# Designing a minibinder for a Deinococcus SRPBCC domain-containing protein

The binder covers a largely hydrophobic surface on its target, an SRPBCC domain-containing protein from Deinococcus. Helices and loops supply prolines, leucines and aromatic rings, while strand residues add a tryptophan and two arginines. Every structure and binding outcome here is computed rather than measured.

Target sequence: MPRAARAEITLQAPLERVFELLVDFGAYGRWNPFVVDVTGATRAAEGVQMRFRLLWREGRYIHSDERVTRVQPPANGAALVAWRYDSPLAHWGLLRSERVQTLRRLPNGHTAYTTEEVFHGPAAAFVPVHWVQAGFEAQARAMKDDLSSS

Starting binder: VDDDADALSDDDFEDDIERARSQLLRMRASLLFDDNDDDREALEAMLDFLNDVLDLFDDDDYFDDEDRRRRRRLAARALRRILRILLRRVRQ

Predicted starting complex, target first:
């Protein structure tokens, strides 16, 4: 079985609002319970490098160096924001992963959100995928709560 | 009924990590990298990674309780594979 984390949720907001929430790294600290801080960048753009502070579980934070790989703004009912793990471990092929977040407009004007990351390489054995899975689910719920309260 | 070597090595996971860390420190100390910042960066990143693993190791939930022994064996195997990759590159 591949080591992977995935979450899905329907968001009661237009595609454009969800996309702006995802690309605004500067605001993550106010709403995101998983990616609790972003340094090195304030907005997602292809090729941008940043460091995430991740809450893996209560009391366990980790920093992760990442690079934005794809930003596809809303077009034809779809949008995408993706980033990959980008450290010397990745450069040597020891750990490779990319988190892909996809948005699709639903017939009722709401948004289907999916986030997924698959971990490859020998160092993937050390990734606590169950903590990442819980983090993806917590982020998805927080997005729903944030977008519903406005 | 004989216990095989895999069962015994599973009990020594922390020792395996410490031995791997010591080997990387010796590689760093013994290497003559003439202006090879990439290899030095990778060794430092791997040392940082092993320190993080040692810090996380004492968390009972880090390896799922149901699969803890299997996960430790897989991690030990992965660690040995990582060391072989690093040794090959350093010898180059």
């Amino acid at each position: 079985m591949p080591r992977a984390a995935r979450a899905e949720i329907t968001l009661q907001a237009p595609l454009e609002r969800v996309f702006e929430l995802l690309v605004d790294f500067g605001a993550y600290g106010r709403w995101n319970p998983f990616v609790v801080d972003v340094t090195g960048a304030t907005r997602a753009a292809e090729g941008v490098q940043m460091r995430f502070r991740l809450l893996w579980r209560e009391g366990r934070y980790i920093h992760s160096d990442e690079r934005v790989t794809r930003v596809q703004p809303p077009a034809n009912g779809a949008a995408l924001v993706a980033w990959r793990y980008d450290s010397p471990l990745a450069h040597w092929g020891l750990l490779r992963s990319e988190r892909v977040q996809t948005l699709r407009r639903l017939p009722n004007g709401h948004t289907a959100y999916t986030t997924e990351e698959v971990f490859h390489g020998p160092a993937a054995a050390f990734v606590p995928v169950h903590w990442v899975q819980a983090g993806f689910e917590a982020q998805a719920r927080a997005m729903k709560d944030d977008l519903s309260s406005s | 009924v004989d216990d095989d070597a895999d069962a015994l090595s599973d009990d020594d996971f922390e020792d395996d990590i410490e031995r791997a860390r010591s080997q990387l420190l010796r590689m760093r100390a013994s290497l003559l990298f003439d202006d090879n910042d990439d290899d030095r960066e990778a060794l430092e990143a791997m040392l940082d990674f092993l320190n993080d693993v040692l810090d996380l190791f004492d968390d009972d939930d880090y390896f799922d309780d149901e699969d803890r022994r299997r996960r430790r064996r897989l991690a030990a195997r992965a660690l040995r594979r990582i060391l072989r990759i690093l040794l090959r590159r350093v010898r180059q």

The binder's helices 2 and 3 both meet target Trp92 and Phe126, and the loop between them reaches target Arg57, Arg60 and Trp131. Each step mutates the running best, initially the starting binder.

## Step 1: D61M/Y62I

In the binder loop, Asp61 pairs with target Arg57 and hydrogen-bonds to His130 and Trp131. Tyr62 bonds to the target's Phe126 backbone and rests against Pro128 and Trp131. The D61M/Y62I variant is predicted to be a far weaker binder than the start. It has no reliable pose, possibly because neither new side chain can replace those polar bonds.

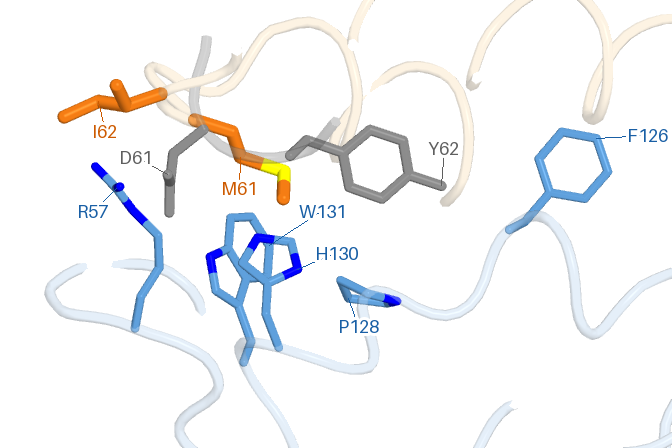
D61M/Y62I overlaid on the earlier pose, with old side chains gray, new ones orange, and target residues, including Arg57, Phe126 and Trp131, blue. Only one of the repeated predictions is pictured each time, with dashes for its possible hydrogen bonds; some don't hold up in repeat predictions, and the text doesn't count them.

## Step 2: L56E/D61E

Leu56 in helix 2 lies against target Trp56, Arg60 and Trp131, the last also a partner of binder Asp61. Prediction places L56E/D61E far below the running best. The binder's placement becomes uncertain. Putting a charge against two tryptophans is probably costly, though the longer acid at 61 may contribute.

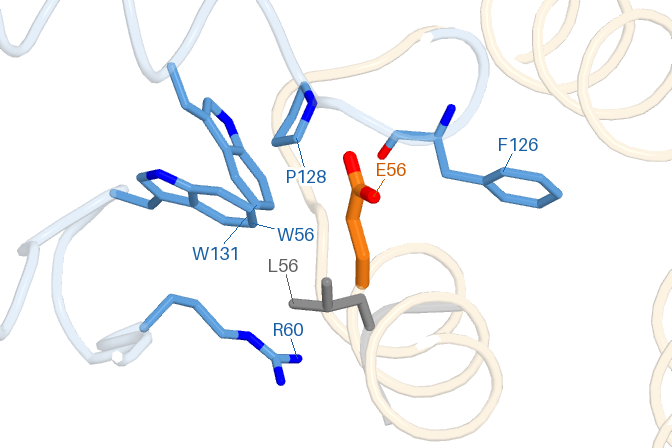
L56E overlaid on the earlier pose, with target Trp56, Arg60 and Trp131.

## Step 3: M46I/F49Y

On helix 2, Met46 touches target Leu89, and Phe49 spans target Leu89 and Phe126. Predicted binding after M46I/F49Y is greatly improved, and both mutations are carried forward.

Ile46 reaches target Pro88 and Trp92 as well as Leu89, while Tyr49 keeps the old ring's partners. Binder Leu43 now meets target Trp92, and binder Phe57 and Ala78 replace Phe13 against target Phe126, although polar links to the target's Arg57 and Arg60 are thinned. Fuller hydrophobic packing may explain the gain, which cannot be assigned to either mutation alone.

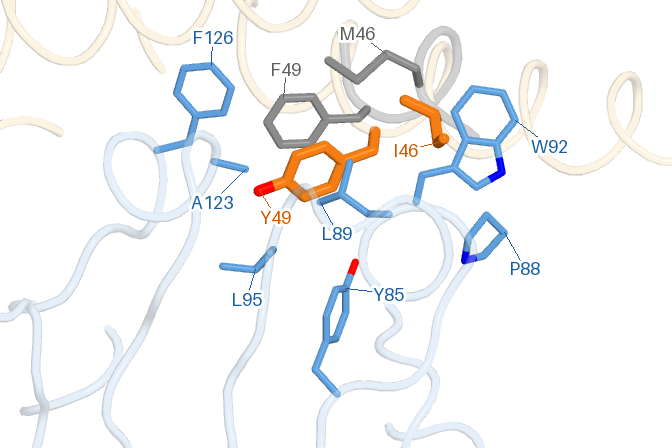
M46I/F49Y with target Pro88, Leu89, Trp92 and Phe126.

## Step 4: A42D/A45V

Both helix 2 alanines touch target Pro88, and Ala42 also meets target Trp92. Carrying A42D/A45V, the binder is predicted to bind better and becomes the running best. Both new residues retain those contacts, and Asp42 adds a hydrogen bond to target Trp92. That bond, valine's larger nonpolar surface, or both could account for the improvement.

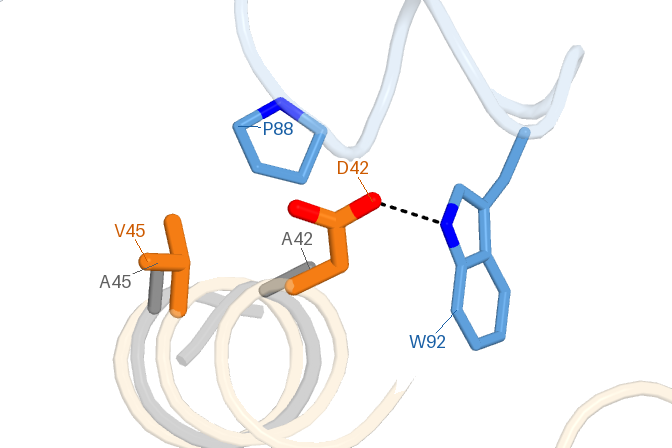
A42D/A45V beside target Pro88 and Trp92.

## Step 5: A78G/L79F

Ala78 and Leu79 in helix 3 both contact target Phe126. The A78G/L79F variant's modelled grip is far looser than before. Phe79 still meets that ring, but Gly78 only grazes it, and binder Leu56, Asp59 and Asp61 lose their packing against target Trp131. Glycine may destabilize the helix, or phenylalanine may crowd the site.

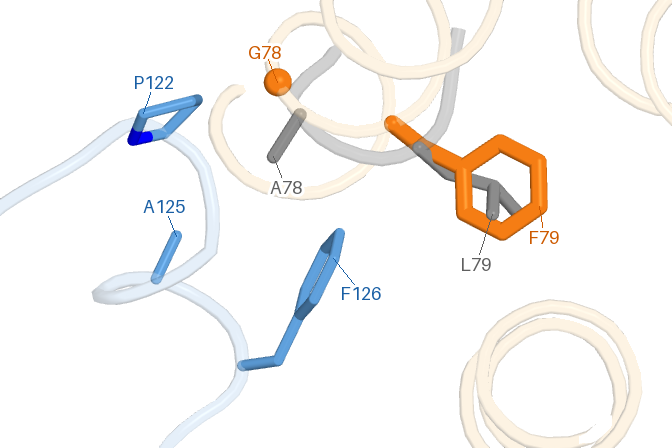
A78G/L79F with target Pro122, Ala125 and Phe126.

## Step 6: F57Y/Y62A

Phe57 in helix 2 touches target Phe126, while Tyr62 engages target Phe126, Pro128, His130 and Trp131. Consider F57Y/Y62A, which worsens predicted binding. Tyr57 hydrogen-bonds to the target backbone at Phe126 and Val127 and reaches Pro128, but Ala62 has no lasting contact. The new tyrosine may only partly replace the one removed.

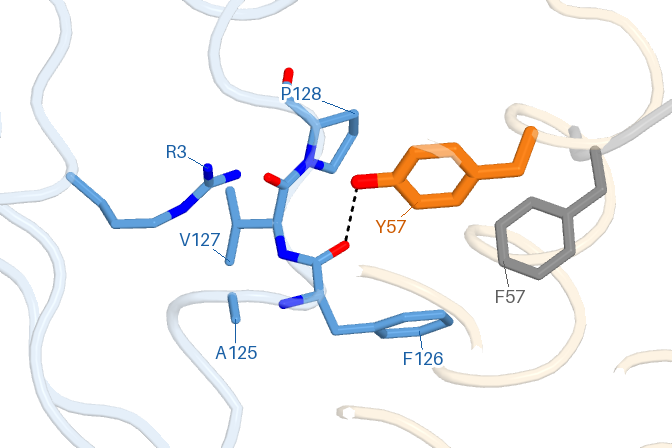
F57Y near target Phe126, Val127 and Pro128, with the old binder overlaid on the new pose.

## Step 7: D3A/F63R

Both positions lie in binder loops, where Asp3 has no stable target partner and Phe63 merely brushes target His130. Built from the running best, D3A/F63R is computed to be a much weaker binder. Neither new residue holds the target, and binder Asp59 and Asp61 slip from target Trp131. The mutated residues' own contacts do not explain the drop; perhaps Phe63 supports the loop's shape.

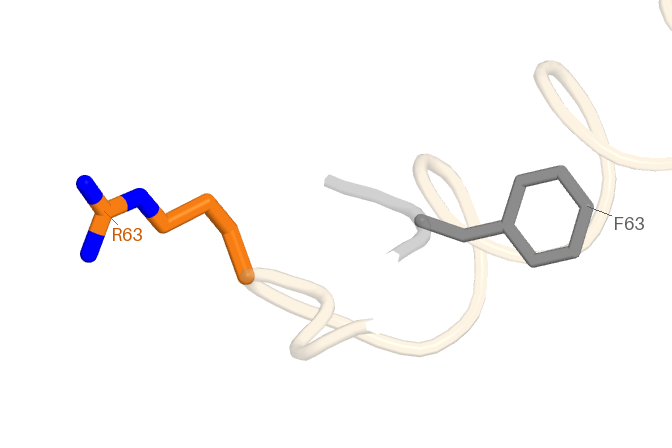
F63R, with the old binder overlaid on the new pose and no target residue near enough to draw.

## Step 8: I82L/L86K

In helix 3, Ile82 sits among target Leu94, Pro122, Ala123 and Phe126, and Leu86 touches target Trp92. Modelling places I82L/L86K far below the running best. No dependable pose emerges. Leucine's different branching may fit poorly, and lysine brings charge to a hydrophobic contact.

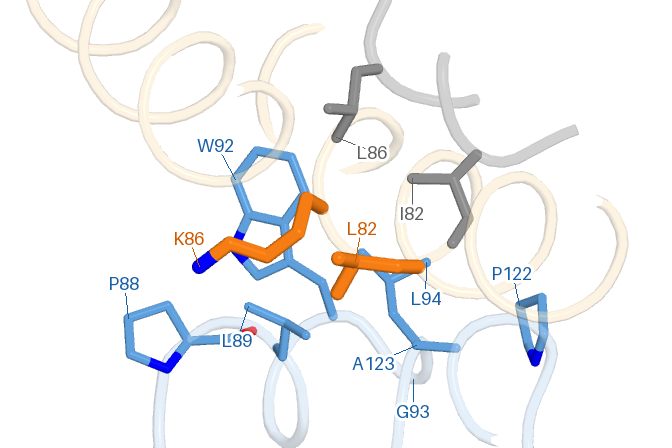
I82L/L86K overlaid on the earlier pose, with target Trp92, Leu94, Pro122 and Ala123.

## Step 9: A78N/R81I

From helix 3, Ala78 meets target Phe126 and Arg81 lies against target Pro122. Expected binding after A78N/R81I is sharply reduced. Neither replacement keeps a steady contact, the binder shifts, and its Asp39 and Leu43 leave target Trp92. Asparagine may be too large or polar here, and isoleucine may lack arginine's reach.

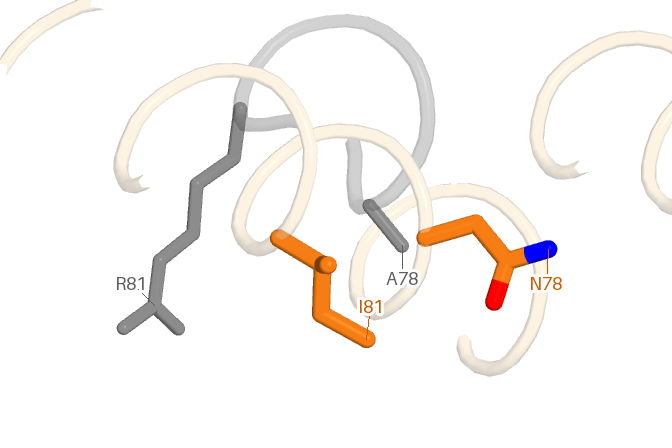
A78N/R81I, with the old binder overlaid on the new pose and no target residue within drawing range.

## Step 10: N51D/L74A

Asn51 in helix 2 has no persistent target contact, and Leu74 in helix 3 only skims target Ala125. Carrying N51D/L74A, the binder is predicted to bind much like the running best, which stays unchanged. Asp51 and Ala74 remain similarly peripheral, which probably explains the tolerance, although binder Ile82 loses target Leu94.

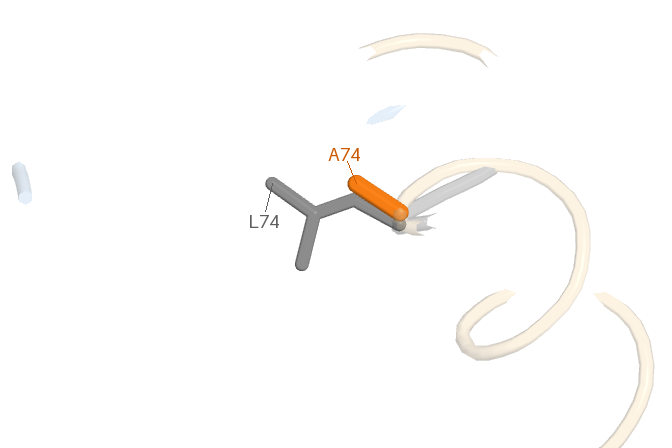
L74A, with no target residue close enough to show.

## Step 11: V53A/L74A

Val53 in helix 2 presses against target Phe126, while Leu74 lightly touches target Ala125. The V53A/L74A variant's predicted grip is much looser. Ala53 still reaches the ring, but the binder moves, and its Leu56 and Asp59 lose target Trp131. Since L74A is tolerated in step 10, V53A is the likelier cause, suggesting that valine's bulk helps seat the helix.

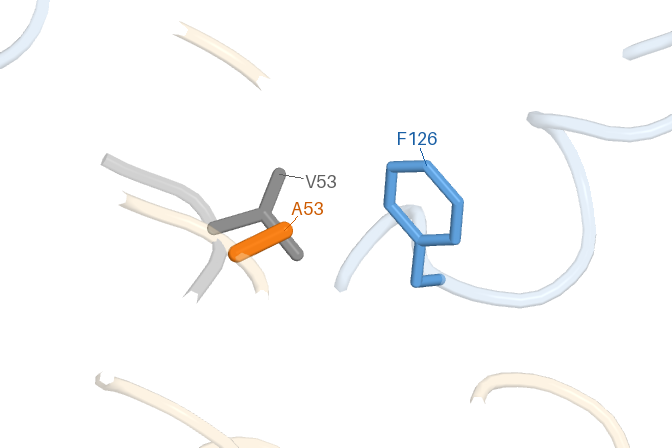
V53A beside target Phe126.

## Step 12: D59E/I82L

Loop residue Asp59 forms salt bridges with target Arg57 and Arg60 and touches Trp131. Ile82 contacts target Leu94, Pro122, Ala123 and Phe126. Together, D59E/I82L greatly worsens computed binding. Glu59 keeps both bridges but loses the tryptophan, and Leu82 loses target Pro122 and Phe126. Shape appears to matter even when charge and hydrophobicity are conserved.

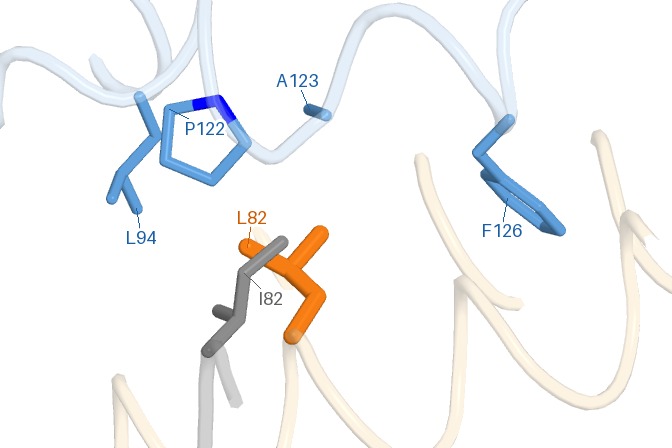
I82L among target Leu94, Pro122, Ala123 and Phe126.

## Step 13: Y62I/A78L

Tyr62 and Ala78 both touch target Phe126, with the tyrosine also bonding to its backbone. Made from the running best, Y62I/A78L is predicted to be by far the weaker binder. Its position is too uncertain to read contacts from. Loss of the tyrosine and crowding at 78 are both plausible causes.

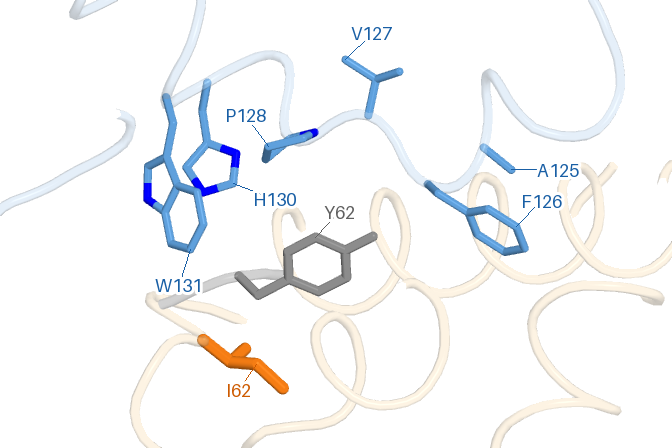
Y62I overlaid on the earlier pose, with target Phe126, Pro128, His130 and Trp131.

## Step 14: D42E/Y62E

Asp42 touches target Pro88 and bonds to Trp92, while Tyr62 lies against target Phe126, Pro128 and Trp131. Prediction ranks D42E/Y62E far below the running best. Glu42 adds a hydrogen bond to target His91, but Glu62 only brushes target His130, and binder Asp59 loses target Arg57 and Trp131. Disruption of the loop probably outweighs the added bond.

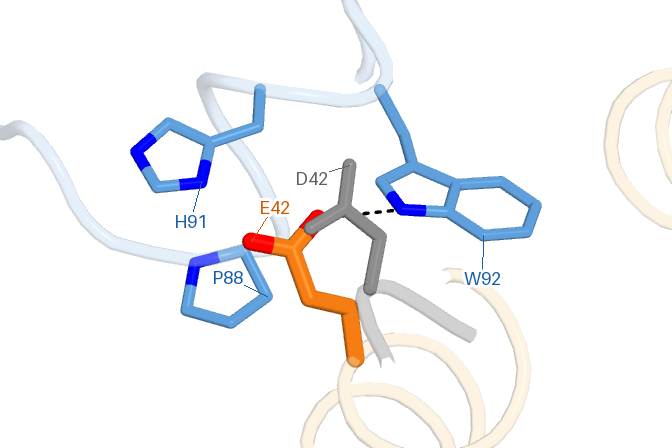
D42E with target Pro88, His91 and Trp92.

## Step 15: Y49W/F57L

Tyr49 and Phe57 both meet target Phe126, and Tyr49 also touches target Leu89. Modelled binding after Y49W/F57L is reduced. The replacements keep those partners, and Trp49 adds target Ala123. However, binder Asp59 and Asp61 lose target Trp131, and binder Arg71 loses its bond to the target's Ala125 backbone. The altered bulk may disturb the fit farther along the interface.

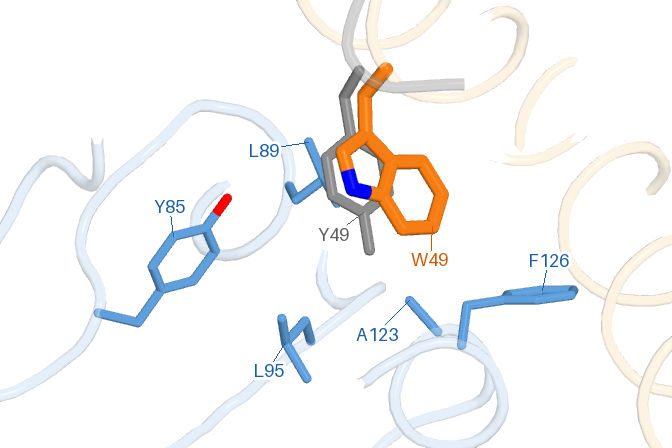
Y49W with target Leu89, Ala123 and Phe126.

## Step 16: Y62L/A75L

Ala75 in helix 3 sits against target Phe126, whose backbone bonds to binder Tyr62. Carrying Y62L/A75L, the binder is expected to bind far worse than the running best. Leu75 adds target Ala125, but Leu62 retains only target Trp131, and binder Asp59 loses its bridge to target Arg60. Hydrophobicity alone may be insufficient at 62, though bulk at 75 could also interfere.

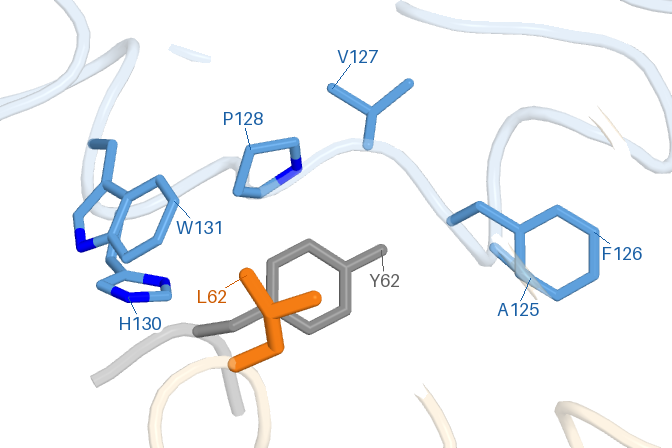
Y62L with target Phe126, Pro128, His130 and Trp131.

## Step 17: F63V/R81F

Phe63 grazes target His130, and Arg81 rests on target Pro122. The F63V/R81F variant's computed grip is far looser than before. Phe81 keeps the proline contact, while Val63 has no steady partner. Binder Asp60 bonds to target His130 in place of binder Asp61, and binder Tyr49 and Asp59 lose target Phe126 and Trp131, respectively. As in step 7, a rearranged loop may be responsible.

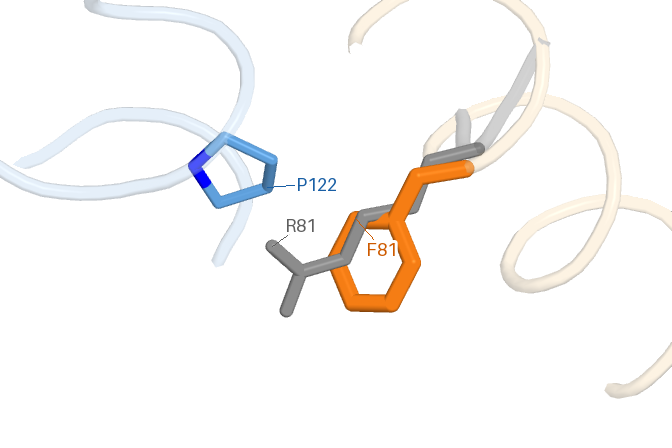
R81F beside target Pro122.

## The overall best and what the target wants

The overall best is the step 4 design, carrying A42D/A45V/M46I/F49Y. It is predicted to bind far better than the start, with a confidently modelled interface.

Final binder: VDDDADALSDDDFEDDIERARSQLLRMRASLLFDDNDDDREDLEVILDYLNDVLDLFDDDDYFDDEDRRRRRRLAARALRRILRILLRRVRQ

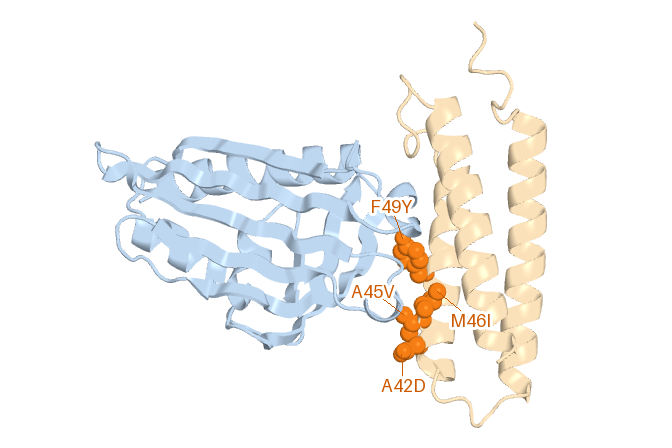
The final complex, with the target pale blue, the binder pale orange and the A42D/A45V/M46I/F49Y side chains as orange spheres.

The predictions favor close packing over two target patches. Around target Pro88, Leu89, Trp92 and Leu94, they favor branched hydrophobic residues, namely binder Val45, Ile46, Ile82 and Leu86, with Asp42 supplying a hydrogen bond. Around target Phe126, they favor aromatics at binder positions 49 and 57, valine at 53 and small alanines at 75 and 78.

Toward the loop, the favored binder has Leu56 against the target's tryptophans, Asp59 paired with target Arg57 and Arg60, and Asp61 beside target His130 and Trp131. Binder Tyr62 offers both a ring and a hydroxyl, and every variant lacking it is predicted to bind worse.

Because mutations come in pairs, individual preferences remain inferences. The predictions argue against adding charge at binder 56 or 86, resizing side chains around target Phe126, replacing binder Tyr62 or Phe63, and gaining a local contact at the expense of the loop's hold on target Trp131.